Biochemist: A loop glutamate, with three binder side chains gathered around it, stands out in this site on a glutaredoxin domain-containing protein from Triparma.

The target sequence is: MSSRTNRILLLVSENGGSTSAQQGNTRRCTDLLAAKKVCYTTVDGADVSQKSVRDRLFGISGVRGNYPQMFVMVEGSMEKVEFLGSWEKIEEMNELNDLPEEVLTKNPELVTLDMVFNECESTEK

The binder is a nanobody, and it starts as: QLQLVESGGGLVQAGGSMRLSCAASRNIEFYQMGWHRQAPGKQRELVAKILNSITIYADSVKGRFTISRDNTKNTVYLQMNSLKVEDTAVYYCAAYDFVKEEFYWGQGTQVTVSS

Predicted complex (target, then binder):
């Protein structure tokens, strides 16, 4: 029952308020989510109607004005939102997916991006 | 140092349920907590871990097992439902200290699933 119940929440800035590099990173992030077939919801930091949600997310991450930021809605709930990282952290976690299984077994503290995504709603599953 | 004591193991029929508890000797808020298991002749493997509120599960237990934490009781739980003979193992509670880069392990509790 309780498999893949989390949801990715992506804080972006589609209508201004982000640099060209951040826009590129946002594109890389959404491409990654699509390639991994992970469901996600976006919050546009430049959308006036979403300002209160944006400000709450900045409070959770402690990071303002750096886009994109990825969060996990635990069990799909806005009451349980965890900051996963800005693009740099997400890219690092994605690279850990390439580690051999033996290395992951010997280093059980490591968290790969796939470990997190496998707990999230899938576009296929 | 941090001490972990597992309880709740025993014998259960396939299809049954069991809840393991791991009592910690002090506050576990800042540790990565998890459950691992080791079946006879196999390597110890991750079962579940909890990172703040994010839970991660091995594919073999996903949908059947649930890890949870009660910080007021310094206790981590593993709820195991729809148990299979393949779940038979010694289950270990683990805590990872990010500052010291060290694991602390419990003594283990035997879970035996009979057909």
């Amino acid at each position: 029952m309780s498999s893949r119940t989390n949801r990715i929440l992506l804080l972006v800035s589609e209508n201004g308020g982000s640099t060209s590099a951040q826009q590129g990173n946002t594109r890389r992030c959404t491409d990654l989510l699509a390639a991994k077939k992970v469901c996600y919801t976006t919050v546009d930091g430049a959308d006036v109607s979403q300002k209160s949600v944006r400000d709450r997310l900045f409070g959770i991450s402690g990071v303002r004005g750096n886009y994109p930021q990825m969060f996990v809605m635990v069990e799909g709930s806005m009451e349980k939102v965890e900051f996963l990282g800005s693009w740099e952290k997400i890219e690092e976690m994605n690279e850990l997916n390439d580690l051999p299984e033996e290395v992951l077994t010997k280093n059980p503290e490591l968290v790969t991006l796939d470990m997190v995504f496998n707990e999230c709603e899938s576009t296929e599953k | 140092q941090l001490q972990l004591v597992e309880s709740g193991g025993g014998l259960v029929q396939a299809g049954g349920s069991m809840r393991l508890s791991c009592a910690a000797s002090r506050n576990i808020e800042f540790y990565q907590m998890g459950w691992h298991r080791q079946a006879p002749g196999k390597q110890r493997e991750l079962v579940a871990k909890i990172l703040n509120s994010i839970t991660i599960y091995a594919d073999s237990v996903k949908g059947r097992f649930t890890i949870s934490r009660d910080n007021t009781k310094n206790t981590v739980y593993l709820q195991m439902n729809s148990l299979k003979v393949e779940d038979t193992a010694v289950y270990y509670c683990a805590a990872y200290d990010f500052v010291k880069e060290e694991f602390y392990w419990g003594q283990g509790t035997q879970v035996t699933v009979s057909s």

How do the two meet?

Structural biologist: Numbering runs sequentially along each chain, without an antibody scheme. That glutamate is target Glu109, met by the binder's CDR1 and CDR3 loops. CDR2 reaches the same target loop, a strand bearing Glu82, and helical residues Met115 and Glu119. All structures here are predicted, and each effect comes from comparing how the modelled interfaces rate, with nothing measured.

Biochemist: What does the binder change Ile56Leu do?

Structural biologist: Ile56, in CDR2, rests against target Met115. Leucine is predicted to weaken binding greatly. The mutant has no reliable placement on the target, so its contacts are unknown. Since the two residues are isomers, side-chain shape may matter here.

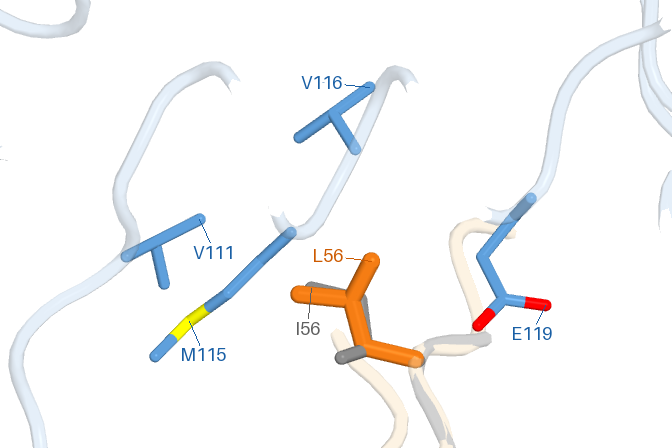
Ile56Leu is overlaid on the earlier pose near target Val111, Met115, Val116 and Glu119, with the old side chain gray, the new one orange and target residues blue. These views use one predicted model apiece and draw its polar contacts as dashes; the discussion ignores those that don't recur across predictions.

Biochemist: And Thr55Phe, next door?

Structural biologist: Thr55 only grazes target Glu119. Predicted binding is essentially unchanged, and the starting design remains the current lead. The ring makes the same marginal contact, apparently finding no surface to cover, while binder Gln32 loses its contacts with target Glu109.

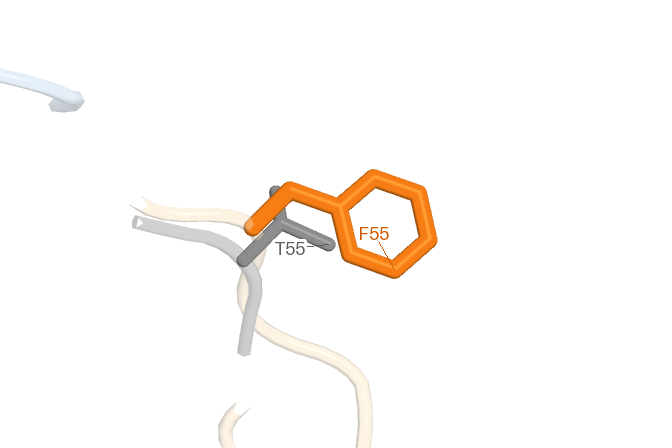
Thr55Phe is shown with no target residue near enough to draw.

Biochemist: How about Ile56Val?

Structural biologist: This trims one carbon from the side chain lying against target Met115, and it is predicted to diminish binding sharply. No dependable pose emerges. Valine keeps isoleucine's branch near the backbone, so that branching alone seems insufficient.

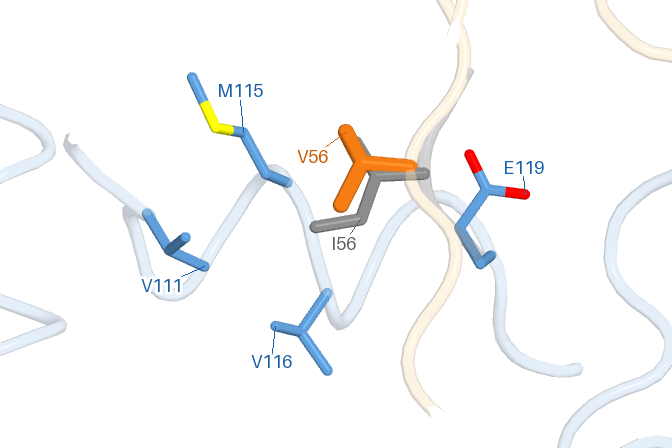
Ile56Val is overlaid on the earlier pose beside target Val111, Met115, Val116 and Glu119.

Biochemist: What happens with Thr55Ala?

Structural biologist: Again the threonine that skims target Glu119 is replaced. Alanine is predicted to strengthen binding greatly, and this mutant becomes the current lead. It too only skims Glu119, so the contacts don't explain the gain. An effect on the conformation of CDR2 is one possibility.

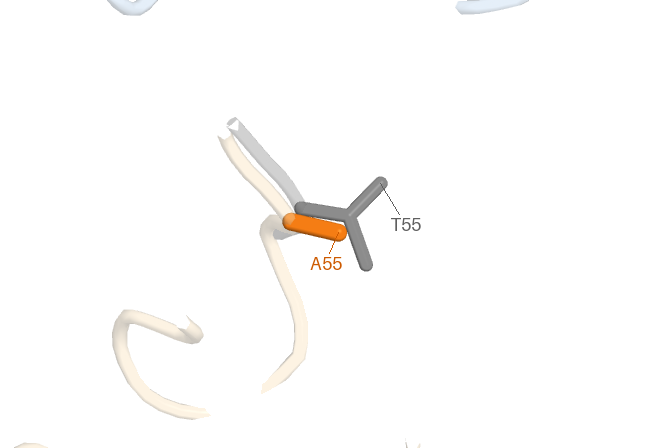
Thr55Ala appears with no target residue close enough to include.

Biochemist: On that background, what about Ser53Arg?

Structural biologist: Ser53, in CDR2, lies against target Glu82 and hydrogen-bonds to it through both backbone and side chain. The change is predicted to boost binding and is carried forward. Arginine keeps the backbone bond and leans on target Lys80, while binder Asn52 and Ile54 gain backbone hydrogen bonds to Glu82. The benefit may come from how the whole loop settles around that glutamate.

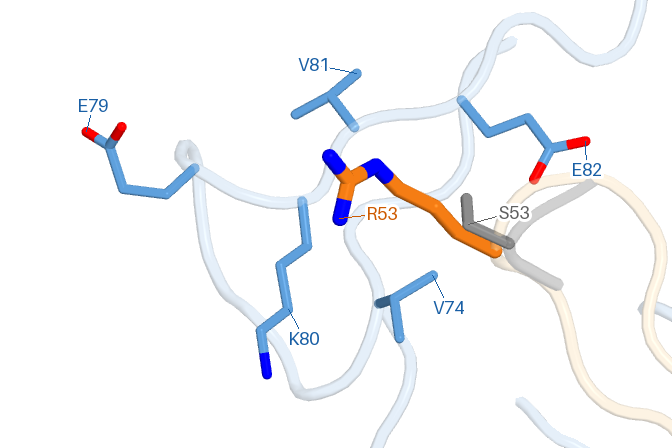
Ser53Arg is shown with target Val74, Glu79, Lys80, Val81 and Glu82.

Biochemist: Over in CDR1, what does Gln32Leu do?

Structural biologist: Gln32 touches target Glu109 and hydrogen-bonds to its backbone. Leucine is predicted to strengthen binding, so it joins the current lead. It gives up that bond but contacts both Glu109 and target Val111, whose nonpolar surface may suit it. Elsewhere, binder Arg53 gains packing and a salt bridge with target Glu82, as binder Asn52 loses its bond and packing there and Leu51 leaves Val111. The gain may therefore not be purely local.

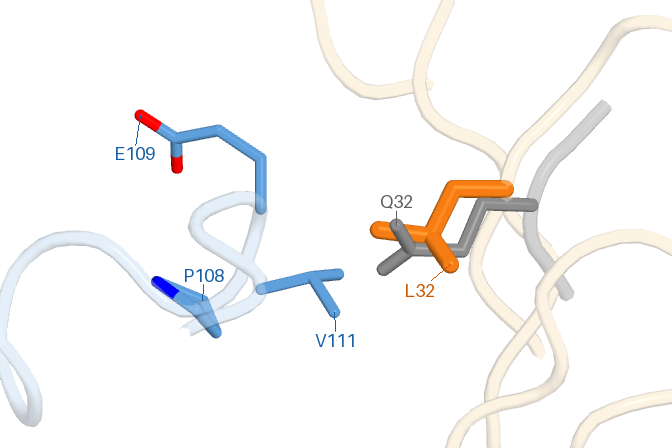
Gln32Leu is shown beside target Pro108, Glu109 and Val111.

Biochemist: How does Ile56Leu fare with those changes in place?

Structural biologist: Ile56 still sits against target Met115. Leucine is predicted to weaken binding, and isoleucine stays. This time there is a pose to inspect, with leucine touching target Val111, Met115 and Val116. Reaching more neighbours does not necessarily mean fitting them better.

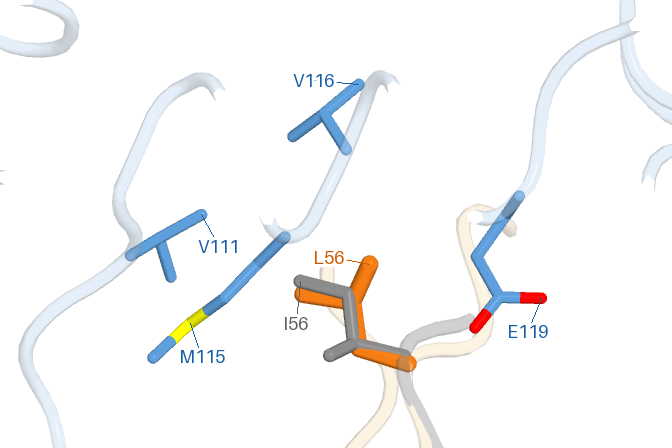
Ile56Leu is shown among target Val111, Met115, Val116 and Glu119.

Biochemist: What about Asn52Arg in CDR2?

Structural biologist: Asn52 now makes only glancing contact with target Glu82. Arginine is predicted to diminish binding severely, and the mutant cannot be placed with confidence. A positive charge near a glutamate looks attractive, but perhaps the loop cannot accommodate so long a side chain here.

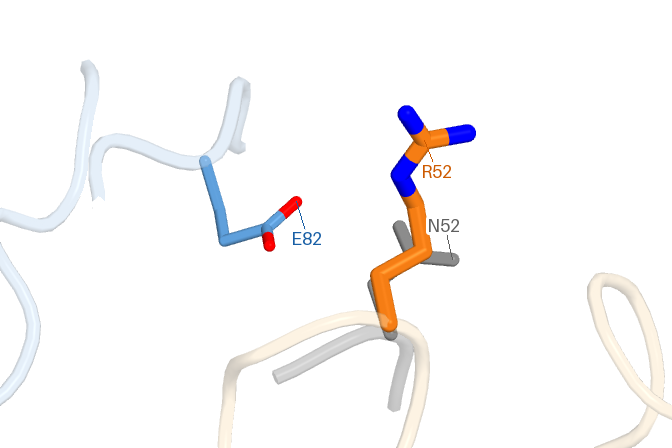
Asn52Arg is overlaid on the earlier pose next to target Glu82.

Biochemist: And Ile56Asn?

Structural biologist: This puts an amide in place of the hydrocarbon touching target Met115. It is predicted to weaken binding greatly, leaving no trustworthy pose. Asparagine needs hydrogen-bond partners, which a methionine-lined surface is probably poor at supplying.

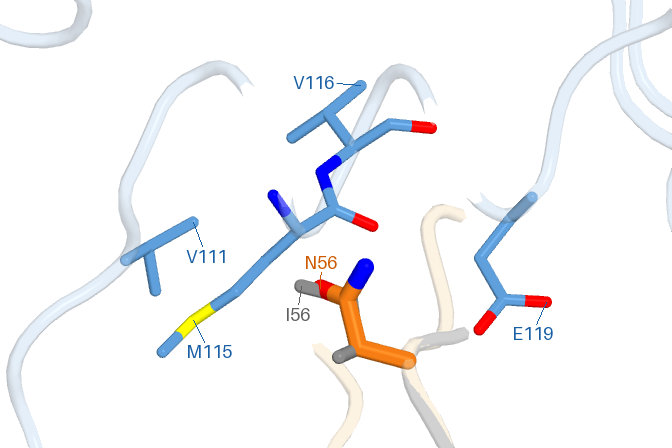
Ile56Asn is overlaid on the earlier pose near target Val111, Met115, Val116 and Glu119.

Biochemist: What does Ile56Val do in the current lead?

Structural biologist: Shortening the isoleucine that meets target Met115 is predicted to diminish binding steeply here as well. Valine still reaches Met115, so no lost partner accounts for the drop. It may simply fill the space less completely.

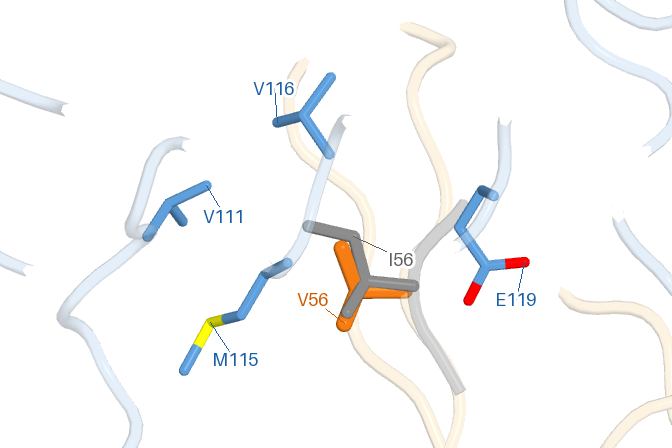
Ile56Val is shown with target Val111, Met115, Val116 and Glu119.

Biochemist: Turning to CDR3, how about Tyr96Val?

Structural biologist: Tyr96 lies against target Glu109. Valine is predicted to weaken binding substantially. It keeps that contact, binder Phe98 also reaches Glu109, and binder Lys62 gains a hydrogen bond to the backbone of target Asn118. However, framework His36 of the binder comes away from target Pro108. The tyrosine ring may help seat this target loop.

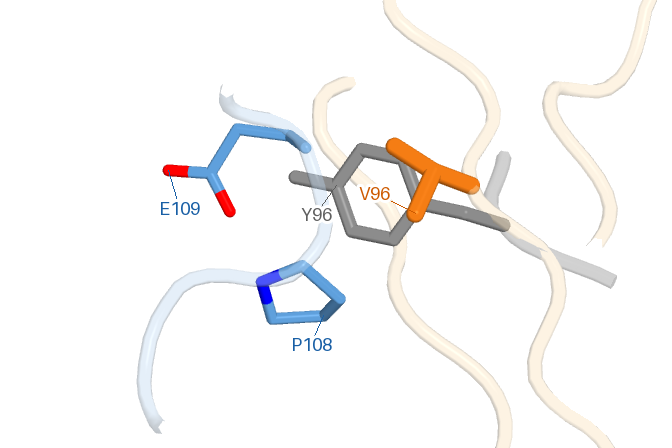
Tyr96Val is shown beside target Pro108 and Glu109.

Biochemist: What happens with Tyr57His?

Structural biologist: Tyr57, in CDR2, hydrogen-bonds to target Glu119 through its backbone. Histidine is predicted to boost binding, making this mutant the current lead. The backbone bond persists, the new side chain adds its own hydrogen bond to Glu119, and binder Ile56 gains contact with target Val111. The smaller ring probably puts a donor where the carboxylate can use it.

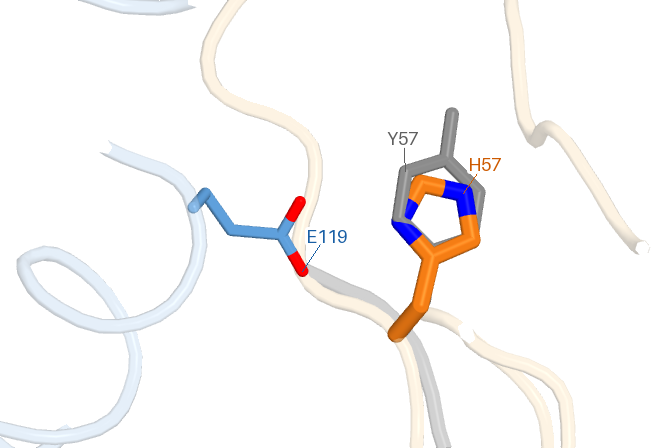
Tyr57His is shown next to target Glu119.

Biochemist: And Ile54Thr?

Structural biologist: Ile54, also in CDR2, nestles against target strand residues Val72 and Glu82. The change is predicted to diminish binding. The binder adopts a different pose, with threonine touching target Met115 and hydrogen-bonding to Asn118. This suggests that isoleucine's nonpolar bulk helps hold CDR2 against the strands.

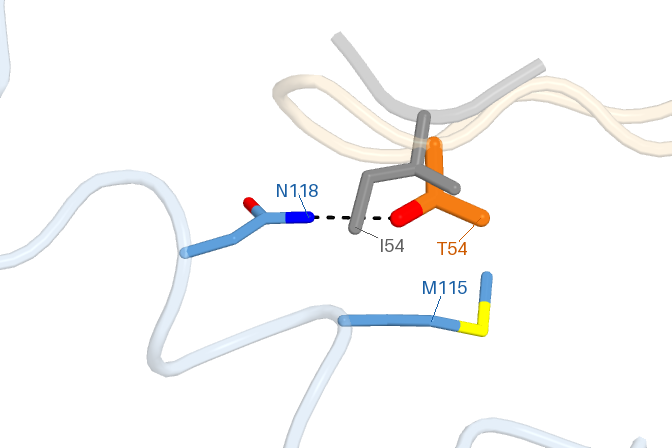
Ile54Thr is shown near target Met115 and Asn118, with the old binder overlaid on the new pose.

Biochemist: What about Ile56Lys?

Structural biologist: Ile56 now contacts both Val111 and Met115 of the target. Lysine is predicted to weaken binding drastically, and no convincing pose results. Burying a charge against those nonpolar residues would likely be costly, even with target Glu119 nearby.

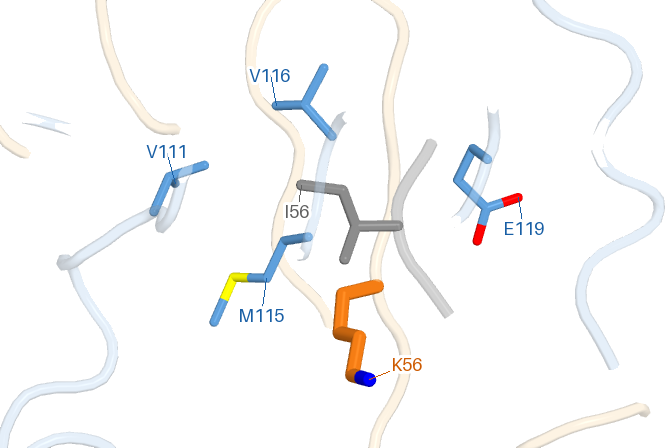
Ile56Lys is shown with target Val111, Met115, Val116 and Glu119.

Biochemist: What does Arg53Gly do?

Structural biologist: Arg53 lies along target Lys80 and Glu82, making a salt bridge and a backbone hydrogen bond to the latter. Glycine is predicted to leave binding about level, and the current lead keeps arginine. Only the backbone bond remains, so the salt bridge seems dispensable. Arginine's earlier advantage may owe more to the removal of serine than to its own side chain.

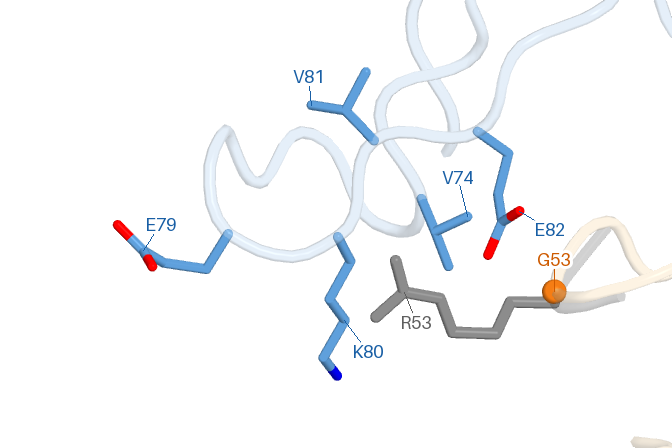
Arg53Gly is shown with target Val74, Glu79, Lys80, Val81 and Glu82.

Biochemist: How about Leu32Arg?

Structural biologist: In the current lead, Leu32 rests on target Glu109. Arginine is predicted to diminish binding greatly. It merely brushes Glu109 and Val111, forming no salt bridge. Binder Ile56 loses Val111, and Arg53 loses its packing and salt bridge with target Glu82, although Asn52 and Ile54 gain backbone bonds there. Position 32 seems to suit compact nonpolar packing better than an opposite charge.

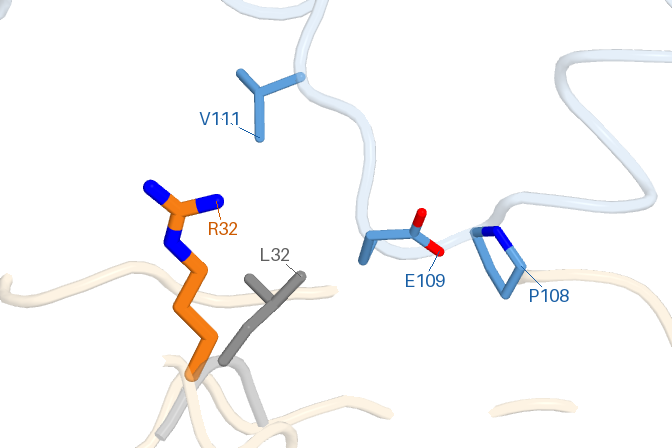
Leu32Arg is shown beside target Pro108, Glu109 and Val111.

Biochemist: And Tyr96Thr?

Structural biologist: This exchanges the ring on target Glu109 for a small polar side chain, and is predicted to weaken binding sharply. Threonine still touches Glu109, but the pose shifts, separating binder His36 from target Pro108 and binder Ile56 from target Val111. Valine and threonine differ in polarity yet both fare poorly, which points to the missing ring.

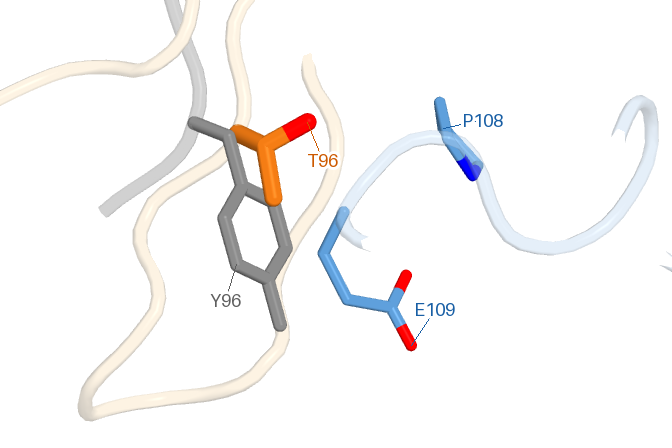
Tyr96Thr is shown with target Pro108 and Glu109.

Biochemist: What happens with Phe103Trp?

Structural biologist: Phe103, in CDR3, covers target Pro108 and Glu109. Predicted binding hardly moves, so phenylalanine stays. Tryptophan keeps both contacts and adds a hydrogen bond to Glu109, while binder Arg53 gains one to the backbone of target Val81. Such bonds may do little more than replace bonds to water.

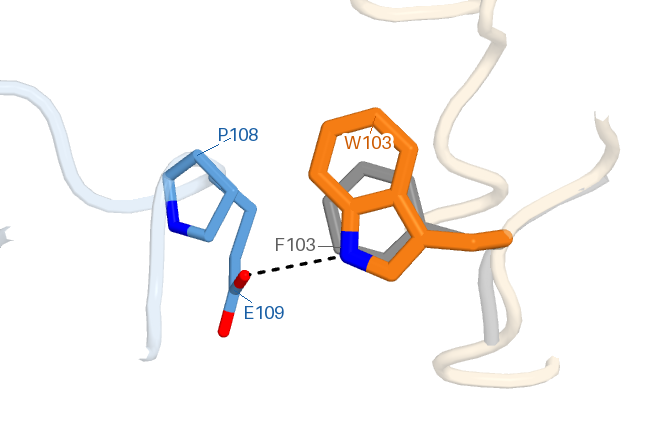
Phe103Trp is shown against target Pro108 and Glu109.

Biochemist: And Phe103Asp?

Structural biologist: Replacing the ring over target Pro108 and Glu109 with aspartate is predicted to diminish binding severely. The mutant's placement is uncertain. Lost aromatic packing and repulsion from Glu109 are both plausible causes, and this change cannot separate them.

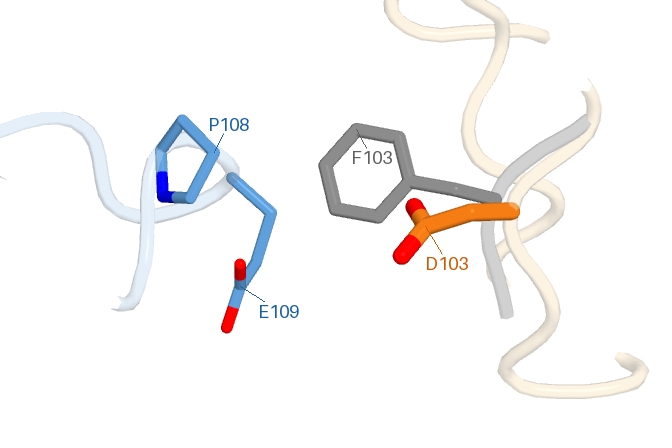
Phe103Asp is overlaid on the earlier pose near target Pro108 and Glu109.

Biochemist: Which design ranks highest overall?

Structural biologist: It is the one carrying Gln32Leu, Ser53Arg, Thr55Ala and Tyr57His. Together these are predicted to strengthen binding greatly over the start, and the interface is modelled with confidence.

Its sequence is: QLQLVESGGGLVQAGGSMRLSCAASRNIEFYLMGWHRQAPGKQRELVAKILNRIAIHADSVKGRFTISRDNTKNTVYLQMNSLKVEDTAVYYCAAYDFVKEEFYWGQGTQVTVSS

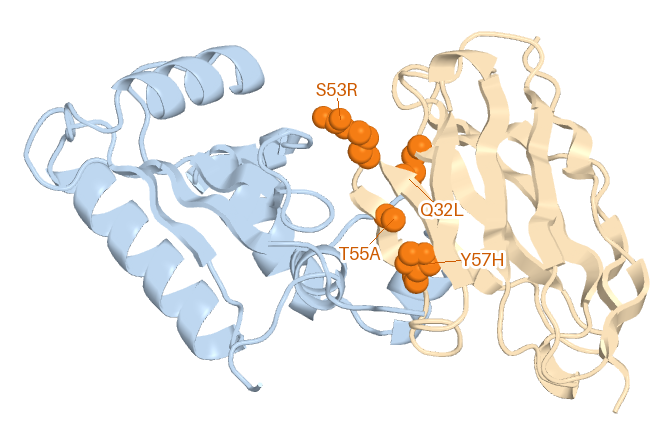
The whole final complex is shown with the target pale blue, the binder pale orange and the side chains that differ from the start as orange spheres.

Biochemist: So what does this target want from a binder?

Structural biologist: Against target Val111 and Met115, the predictions favor isoleucine at binder position 56, over even leucine and valine. Around target Pro108 and Glu109, they favor leucine at 32, tyrosine at 96 and an aromatic ring at 103, either phenylalanine or tryptophan. They also prefer isoleucine at 54 against target Val72, histidine at 57 as a donor to target Glu119, and alanine at 55 for reasons the contacts leave open. Position 53 bonds to target Glu82 through its backbone and accepts arginine or glycine. Binder His36, Lys49 and Lys62 also make modelled contacts, but no mutant tests them.

The predictions disfavor polar replacements at 54 and 56, small side chains at 96, aspartate at 103, and arginine at 32 or 52. For all the glutamates in this site, they favor closely fitted nonpolar and aromatic side chains and well-placed hydrogen bonds over simply adding positive charge.